# A nanobody against a heavy-metal-associated domain

The surface this nanobody covers is the end of a helix and the loop that follows it, with a second helix alongside. It mixes exposed hydrophobic side chains with polar and charged groups, and belongs to a heavy-metal-associated domain-containing protein from Verrucomicrobiota.

Target sequence: MMIEIEVYAPGLRAESRLLELRGQMDLIPQVRYKVDTHHELVYFELDEPTEVSMKDVMEVFTNIGLQPRLVGQVPEELV

Starting nanobody: EVQLVESGGGVVQPGGSLRLSCVASRISIRLNAIAWYRQTPGNQRDWLATINYAGQTRYADSVKGRFTVSRDNAKNTVYLQMNSLRPEDTALYYCRDLYTDYWGQGTLVTVSS

In silico complex, binder last:
């Protein structure tokens, strides 16, 4: 079963931020992601069970200086 | 062809240490993230640790504090230092280049008295 998360991260489209995002995502390789650079969205897919928390997901962005906003509600599997 | 070759596995007593190497050939790994995994028979490969292009690292909770990943870009090599080994660390250990998605063939670590 997959857990899907969508995050809006204003400022992400800058090339340096995309490289930094890759560096952060490489540290959680069990999580797949897709980037919509035009809309500055990142879609995450997590398999169940997962050691990756919602905090880990949001830290991807805060570690590179962005202020992420979750699109929708926190998935019940991560509450 | 791109190759990753793990080495340094062997038999060690509980509480012992080993250092594994992952040497890449025909590709520079300087800009790549390298991850270590292990596998026991009948189970999926478990992620253990990753080092990214900037030298930042992340560890699975099961090995945090005991294992250390490092890189030597001049030697095109990533290391896994394993300390305080336990019988449950017995497994086949793999490195994986996250950019190319190539895996090594694995090196066996056996922890037993």
């Amino acid at each position: 079963m997959m857990i899907e998360i969508e995050v809006y991260a204003p400022g992400l489209r800058a090339e340096s931020r995309l490289l930094e995002l890759r560096g952060q995502m490489d540290l959680i390789p069990q999580v797949r992601y897709k980037v919509d650079t035009h809309h500055e969205l990142v879609y995450f897919e997590l398999d169940e069970p997962t050691e990756v928390s919602m905090k880990d997901v949001m830290e991807v962005f805060t570690n590179i200086g962005l202020q992420p906003r979750l699109v929708g509600q926190v998935p019940e599997e991560l509450v | 062809e791109v190759q990753l070759v793990e080495s340094g596995g062997g038999v060690v007593q509980p509480g012992g240490s080993l250092r594994l190497s992952c040497v890449a050939s025909r590709i520079s790994i300087r800009l790549n993230a390298i991850a270590w995994y292990r596998q026991t028979p009948g189970n999926q490969r478990d992620w253990l640790a990753t080092i990214n292009y900037a030298g930042q690292t992340r560890y699975a909770d099961s090995v945090k504090g005991r294992f250390t990943v490092s890189r030597d870009n001049a030697k095109n090599t990533v290391y896994l230092q394993m300390n305080s080994l336990r019988p449950e660390d017995t497994a086949l250990y793999y490195c994986r280049d996250l950019y190319t998605d190539y895996w090594g063939q694995g090196t066996l670590v056996t922890v037993s008295s």

All structures and outcomes here are computed predictions, with no assay behind them. Numbering is sequential along each chain rather than by an antibody convention, and every substitution is in the binder.

At the start, the binder's CDR2 lies across the target's G23, Q24 and L27. CDR1 meets the target's R22 and D26, while framework W47 and CDR3's L98 rest on its P29. Each candidate is made from the best design so far and compared with it.

## N52F

N52F seems to hurt predicted binding. In CDR2, N52 hydrogen-bonds to the backbone of the target's G23 and lies against its L27. Phenylalanine is larger and cannot make that bond, either of which could explain the loss. The candidate has no reliable pose from which to read new contacts.

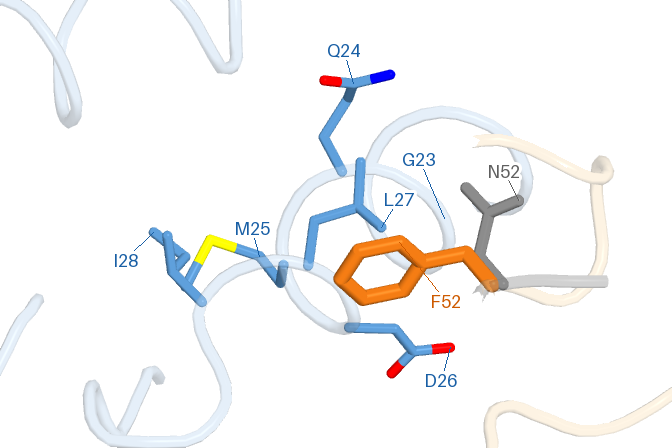
N52F laid onto the earlier pose near target G23 and L27, with the old side chain gray, the new one orange and target residues blue. These views use one predicted model apiece and draw its polar contacts as dashes; the text counts only contacts that most of the models share.

## N52D

With N52D in place, the binder is predicted to underperform the starting design, and its placement is uncertain. Aspartate keeps asparagine's shape, so bulk is an unlikely cause here. It lacks the amide hydrogen-bond donor and brings negative charge near the target's D26. A missing donor for the target's G23 backbone would account for both this result and N52F.

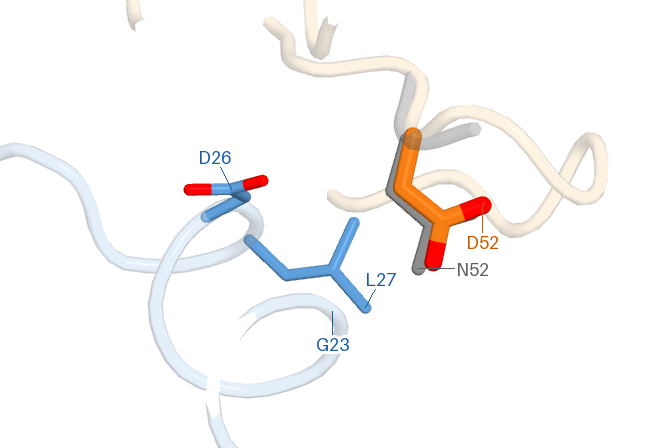
N52D laid onto the earlier pose beside target G23, D26 and L27.

## L31F, A33L and N52K

For L31F, A33L and N52K together, predicted binding worsens. In CDR1, L31 bonds through its backbone to the target's R22, and A33 touches its D26. No dependable pose emerges. Lysine can donate hydrogen bonds but may be too long to replace N52, and leucine may crowd the target's D26, though the effects cannot be separated.

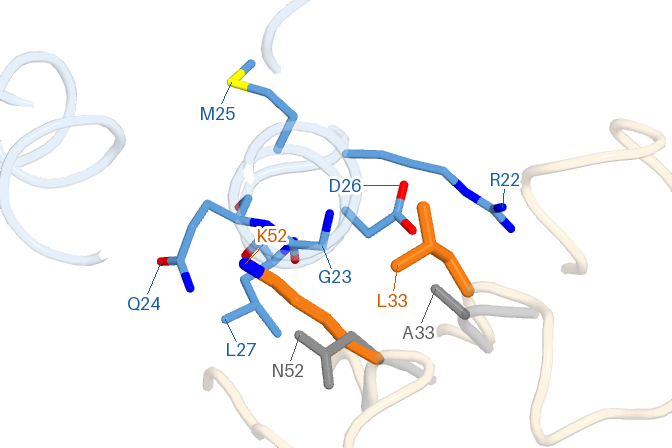
N52K and A33L laid onto the earlier pose near target R22, G23, D26 and L27.

## L31F

As for L31F alone, the candidate is expected to bind about as well as the starting design, which stays in place. The backbone hydrogen bond to the target's R22 gives way to a glancing contact. That bond appears dispensable, and suspicion for the preceding loss shifts toward A33L and N52K.

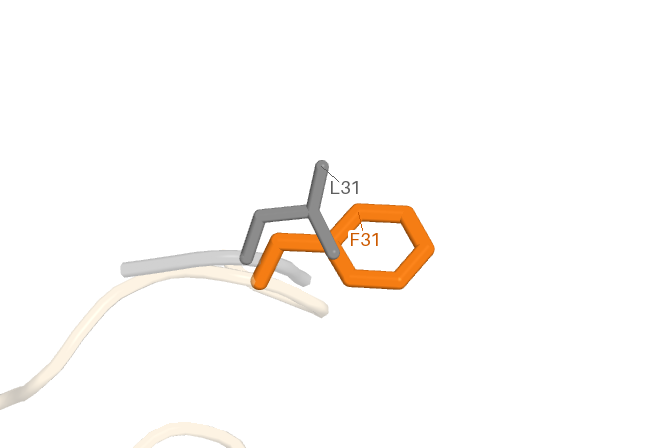
L31F, with no target residue close enough to be drawn.

## T50R, Q56F and R58F

When T50R, Q56F and R58F are modeled, the complex is destabilized. These CDR2 positions all face the target: T50 meets its L27, Q56 hydrogen-bonds to its Q24, and R58 lies along its L27 and I28 while forming a salt bridge with its D56. The phenylalanines can supply neither polar interaction, and arginine at 50 needs much more room. With no trustworthy pose, each is only a possible cause.

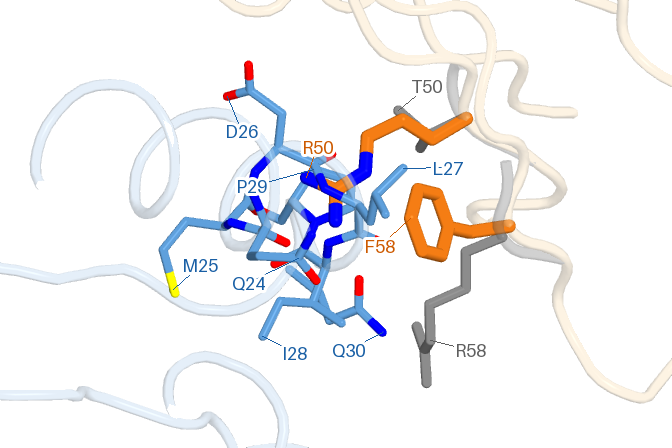
R58F and T50R laid onto the earlier pose near target D26, L27, I28 and P29.

## I29V

I29V seems to help predicted binding and is carried forward. Neither side chain at this CDR1 position keeps contact with the target, but the interface changes elsewhere. Binder T50 now touches the target's D26 and hydrogen-bonds to its backbone, while framework D61 comes near the like-charged target E51. Removing a methyl group may let the binder settle differently, with the new bond outweighing any repulsion.

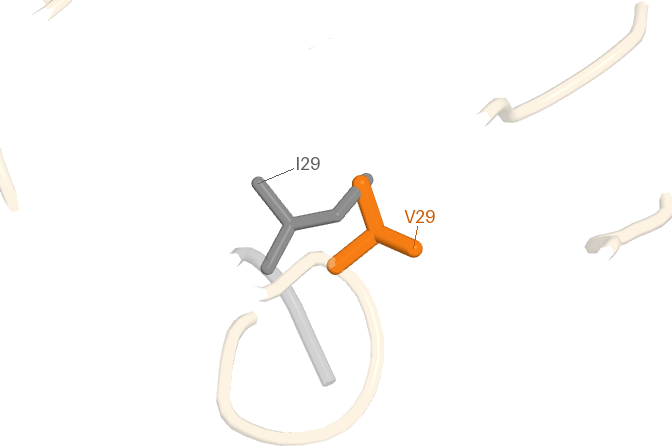
I29V, with the old binder laid onto the new pose and no target residue close enough to be drawn.

## T50F

With T50F in place, the binder falls far below the best design so far in the prediction. Threonine fits against the target's D26 and L27 and bonds to the D26 backbone. A phenyl ring has no hydroxyl and probably cannot fit that space, consistent with the lack of a credible pose.

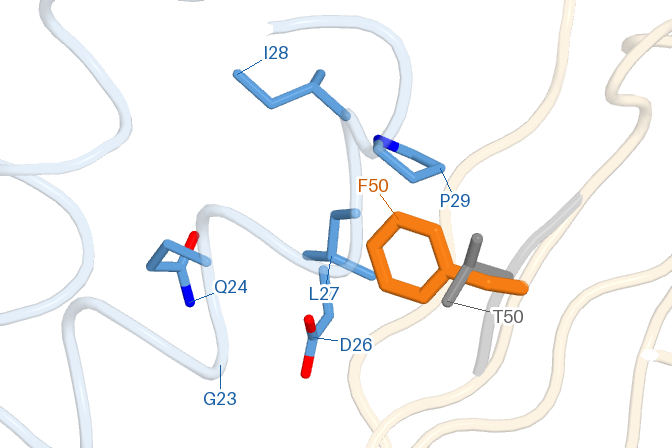
T50F laid onto the earlier pose near target D26, L27 and P29.

## L98F

For L98F, predicted binding worsens sharply, and the model cannot place the binder with confidence. L98 in CDR3 sits against the target's D26 and P29. Both side chains are hydrophobic, so shape is the likelier issue: a broad, rigid ring may not fit where leucine does.

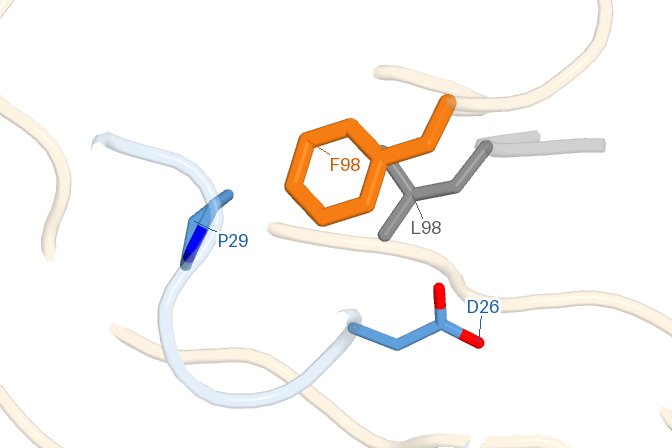
L98F beside target D26 and P29.

## N52Y, R58S and L98Y

As for N52Y, R58S and L98Y, the candidate is expected to bind much more loosely. Tyrosines replace the amide that bonds to the target's G23 and the leucine against its P29, while serine is too short and uncharged to form the salt bridge with its D56. The pose is unresolved, but the loss agrees with the earlier phenylalanines at 52 and 98.

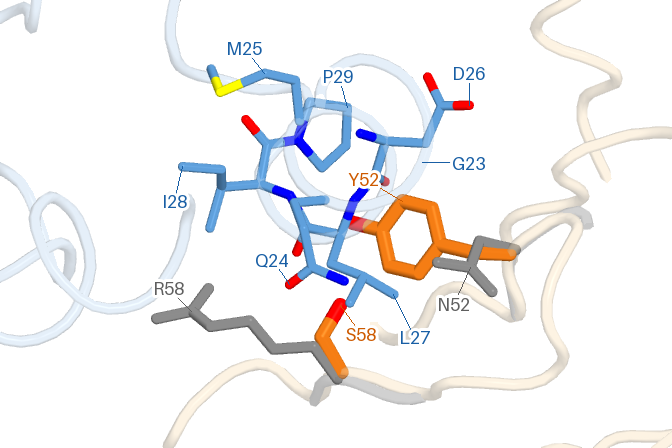
N52Y and R58S laid onto the earlier pose near target G23, L27 and I28.

## R30S, A33G and Y53F

When R30S, A33G and Y53F are modeled, the complex is stabilized, and all three are kept. Binder position 30 has no lasting target contact either way, and glycine at 33 only grazes the target's D26, where alanine rested against it. In CDR2, F53 covers the target's L19 and G23 as tyrosine did. That largely nonpolar patch may suit a ring without a hydroxyl, or glycine may relieve crowding, but no substitution earns the credit alone.

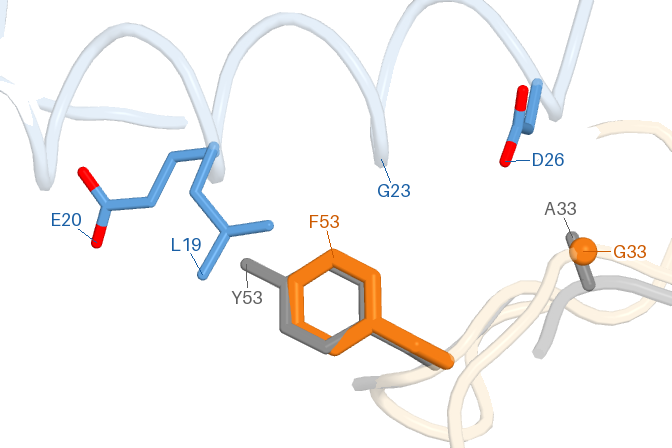
Y53F and A33G near target L19, E20, G23 and D26.

## G33N, T50V and Y99H

G33N, T50V and Y99H seem to hurt predicted binding badly, leaving no convincing pose. Asparagine adds bulk beside the target's D26, and histidine replaces the CDR3 tyrosine lying against its R22. Valine mimics threonine's shape but cannot hydrogen-bond to the target's D26 backbone. That is an appealing explanation, though it is not tested in isolation.

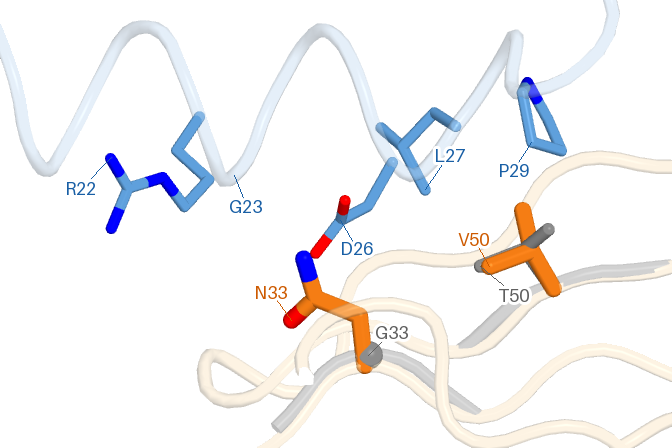
T50V and G33N laid onto the earlier pose near target R22, D26 and L27.

## R58V

With R58V in place, the binder is predicted to underperform the best design so far by a wide margin. Valine still touches the target's L27 but loses its I28 and the salt bridge to its D56. The pose shifts: binder T50 loses both its bond to the target's D26 and its contact with L27, and binder Q56 lets go of the target's Q24. Arginine's reach and charge appear to hold the rest of CDR2 in register.

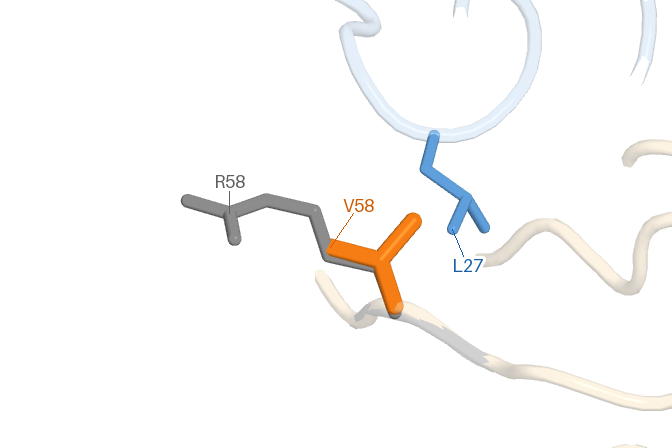
R58V beside target L27, with the old binder laid onto the new pose.

## T50S, N52D and Y99H

For T50S, N52D and Y99H, predicted binding worsens greatly, with no well-defined pose. Serine retains a hydroxyl but lacks the methyl group that may help T50 fit against the target's D26 and L27. Histidine again replaces the tyrosine beside the target's R22. Since N52D is unfavorable even alone, this says little about the other two.

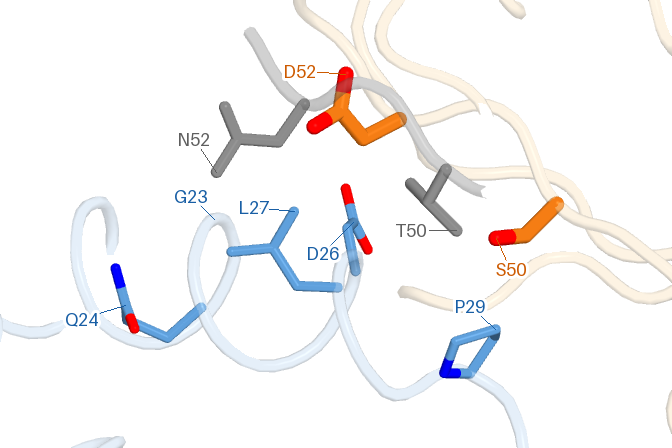
N52D and T50S near target G23, D26 and L27.

## N52Y, L98I and Y99L

As for N52Y, L98I and Y99L, the candidate is expected to bind far more weakly, and its position is unclear. The amide that bonds to the target's G23 is gone, isoleucine moves the branch point beside its D26 and P29, and leucine replaces the ring against its R22. Earlier results make position 52 a suspect, leaving the CDR3 substitutions unresolved.

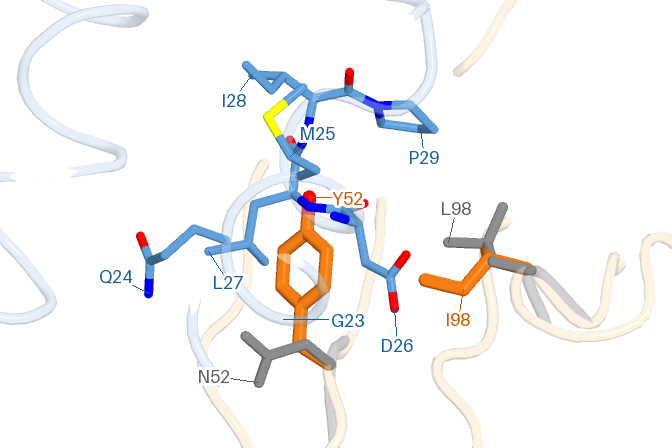
N52Y and L98I laid onto the earlier pose near target G23, D26, L27 and P29.

## S30R, F53Y and G55S

When S30R, F53Y and G55S are modeled, the complex is strongly destabilized. Binder positions 30 and 55 stay clear of the target, while Y53 adds the target's E20 to its contacts with L19 and G23. Elsewhere, binder T50 and Q56 lose their hydrogen bonds, and T50 leaves the target's L27. R30 and Y53 were both present in earlier designs that had those contacts, so G55S may be distorting CDR2, although it is never tried alone.

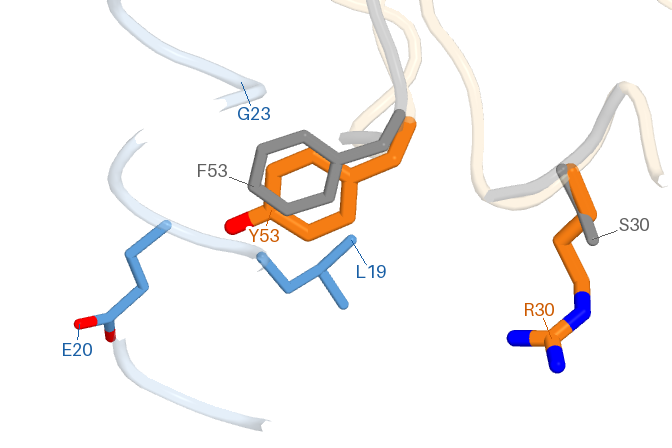
F53Y and S30R, with the old binder laid onto the new pose and target L19, E20 and G23 drawn.

## G33L, T50S and Y99D

G33L, T50S and Y99D seem to do serious harm to predicted binding. Leucine adds bulk near the target's D26, and serine offers less surface to its L27. Aspartate could in principle pair with the target's R22, but gives up tyrosine's broad contact. Without a reliable pose, there is no evidence that such a pair forms.

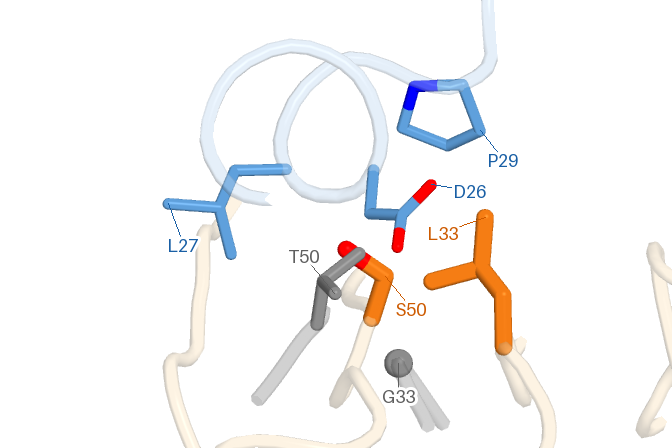
T50S and G33L near target D26, L27 and P29.

## G33S, L98K and Y99A

With G33S, L98K and Y99A in place, the binder is predicted to trail the best design so far substantially, and no clear pose forms. Lysine brings charge beside the target's nonpolar P29, evidently without rescue from the neighboring D26. Alanine removes most of the side chain against the target's R22, and serine fills space that glycine left open. Any of these could contribute.

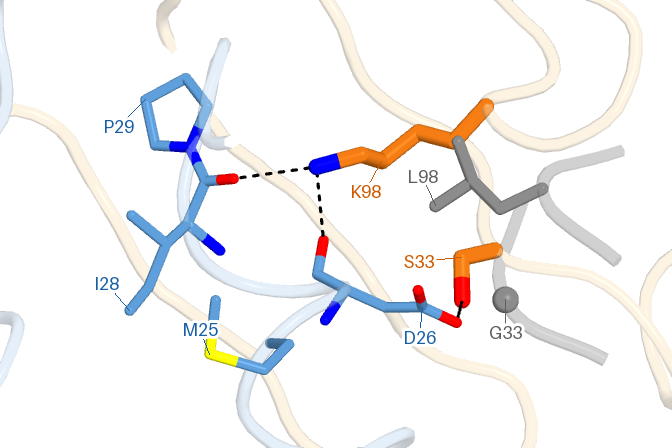
L98K and G33S near target D26, I28 and P29.

## S28P, N32V and Y99L

For S28P, N32V and Y99L, predicted binding improves, and all three are carried forward. The two CDR1 positions make no sustained target contact before or after, and L99 lies against the target's R22 as tyrosine did. The contacts therefore do not explain the gain. Proline and valine may restrain CDR1, and leucine may suit arginine's aliphatic stem. Leucine is at least acceptable here, which suggests the earlier loss with Y99L came from its companions.

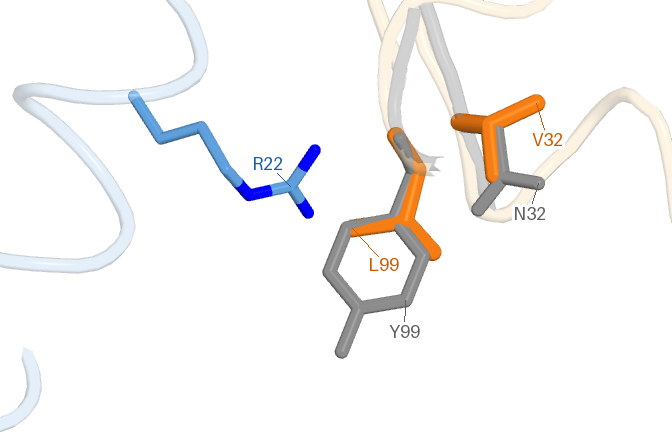
Y99L and N32V, with target R22 drawn.

## T57W, R96V and L99K

As for T57W, R96V and L99K, the candidate is expected to bind much less tightly. Tryptophan in CDR2 only brushes the target's L27, as threonine did, and valine in CDR3 loses arginine's slight contact with its P29. K99 still lies against the target's R22, now pairing positive charges. Repulsion is plausible, but the other substitutions could also disturb the binder's loops.

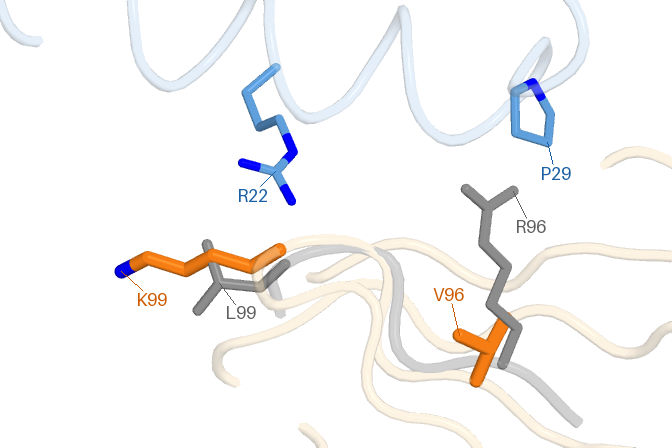
L99K and R96V near target R22 and P29.

## The resulting design

The best design overall carries S28P, I29V, R30S, N32V, A33G, Y53F and Y99L. It is predicted to bind far better than the start, with moderate confidence in the modeled interface.

Final nanobody: EVQLVESGGGVVQPGGSLRLSCVASRIPVSLVGIAWYRQTPGNQRDWLATINFAGQTRYADSVKGRFTVSRDNAKNTVYLQMNSLRPEDTALYYCRDLLTDYWGQGTLVTVSS

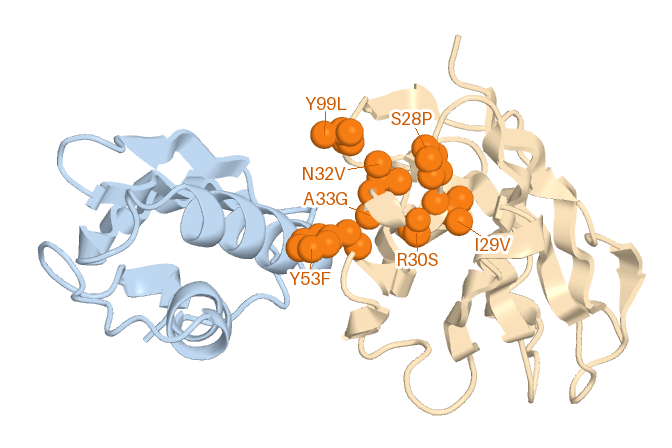
The whole final complex, with the target pale blue, the binder pale orange and side chains that differ from the start as orange spheres.

## What this target wants

The predictions favor a close-fitting CDR2 with its polar contacts intact. Binder T50 and N52 supply compact hydrogen-bonding side chains for the target's D26 and G23 backbones while flanking its L27. Binder R58 supplies the length and positive charge to cross the target's L27 and I28 and reach its D56. Single substitutions support all three positions. Binder Q56 bonds to the target's Q24, though its contribution is not isolated.

Around this center, the models favor hydrophobic cover: binder W47 and L98 on the target's P29, F53 on its L19 and G23, and L99 along its R22. The accepted substitutions lie mostly in CDR1, largely out of contact, so loop shape is worth exploring.

The predictions argue against phenylalanine at binder positions 50, 52 and 98, aspartate at 52, and shortening R58. More tentatively, since the evidence comes from combined substitutions, they favor keeping position 33 small, retaining G55 and avoiding positive charge opposite the target's R22.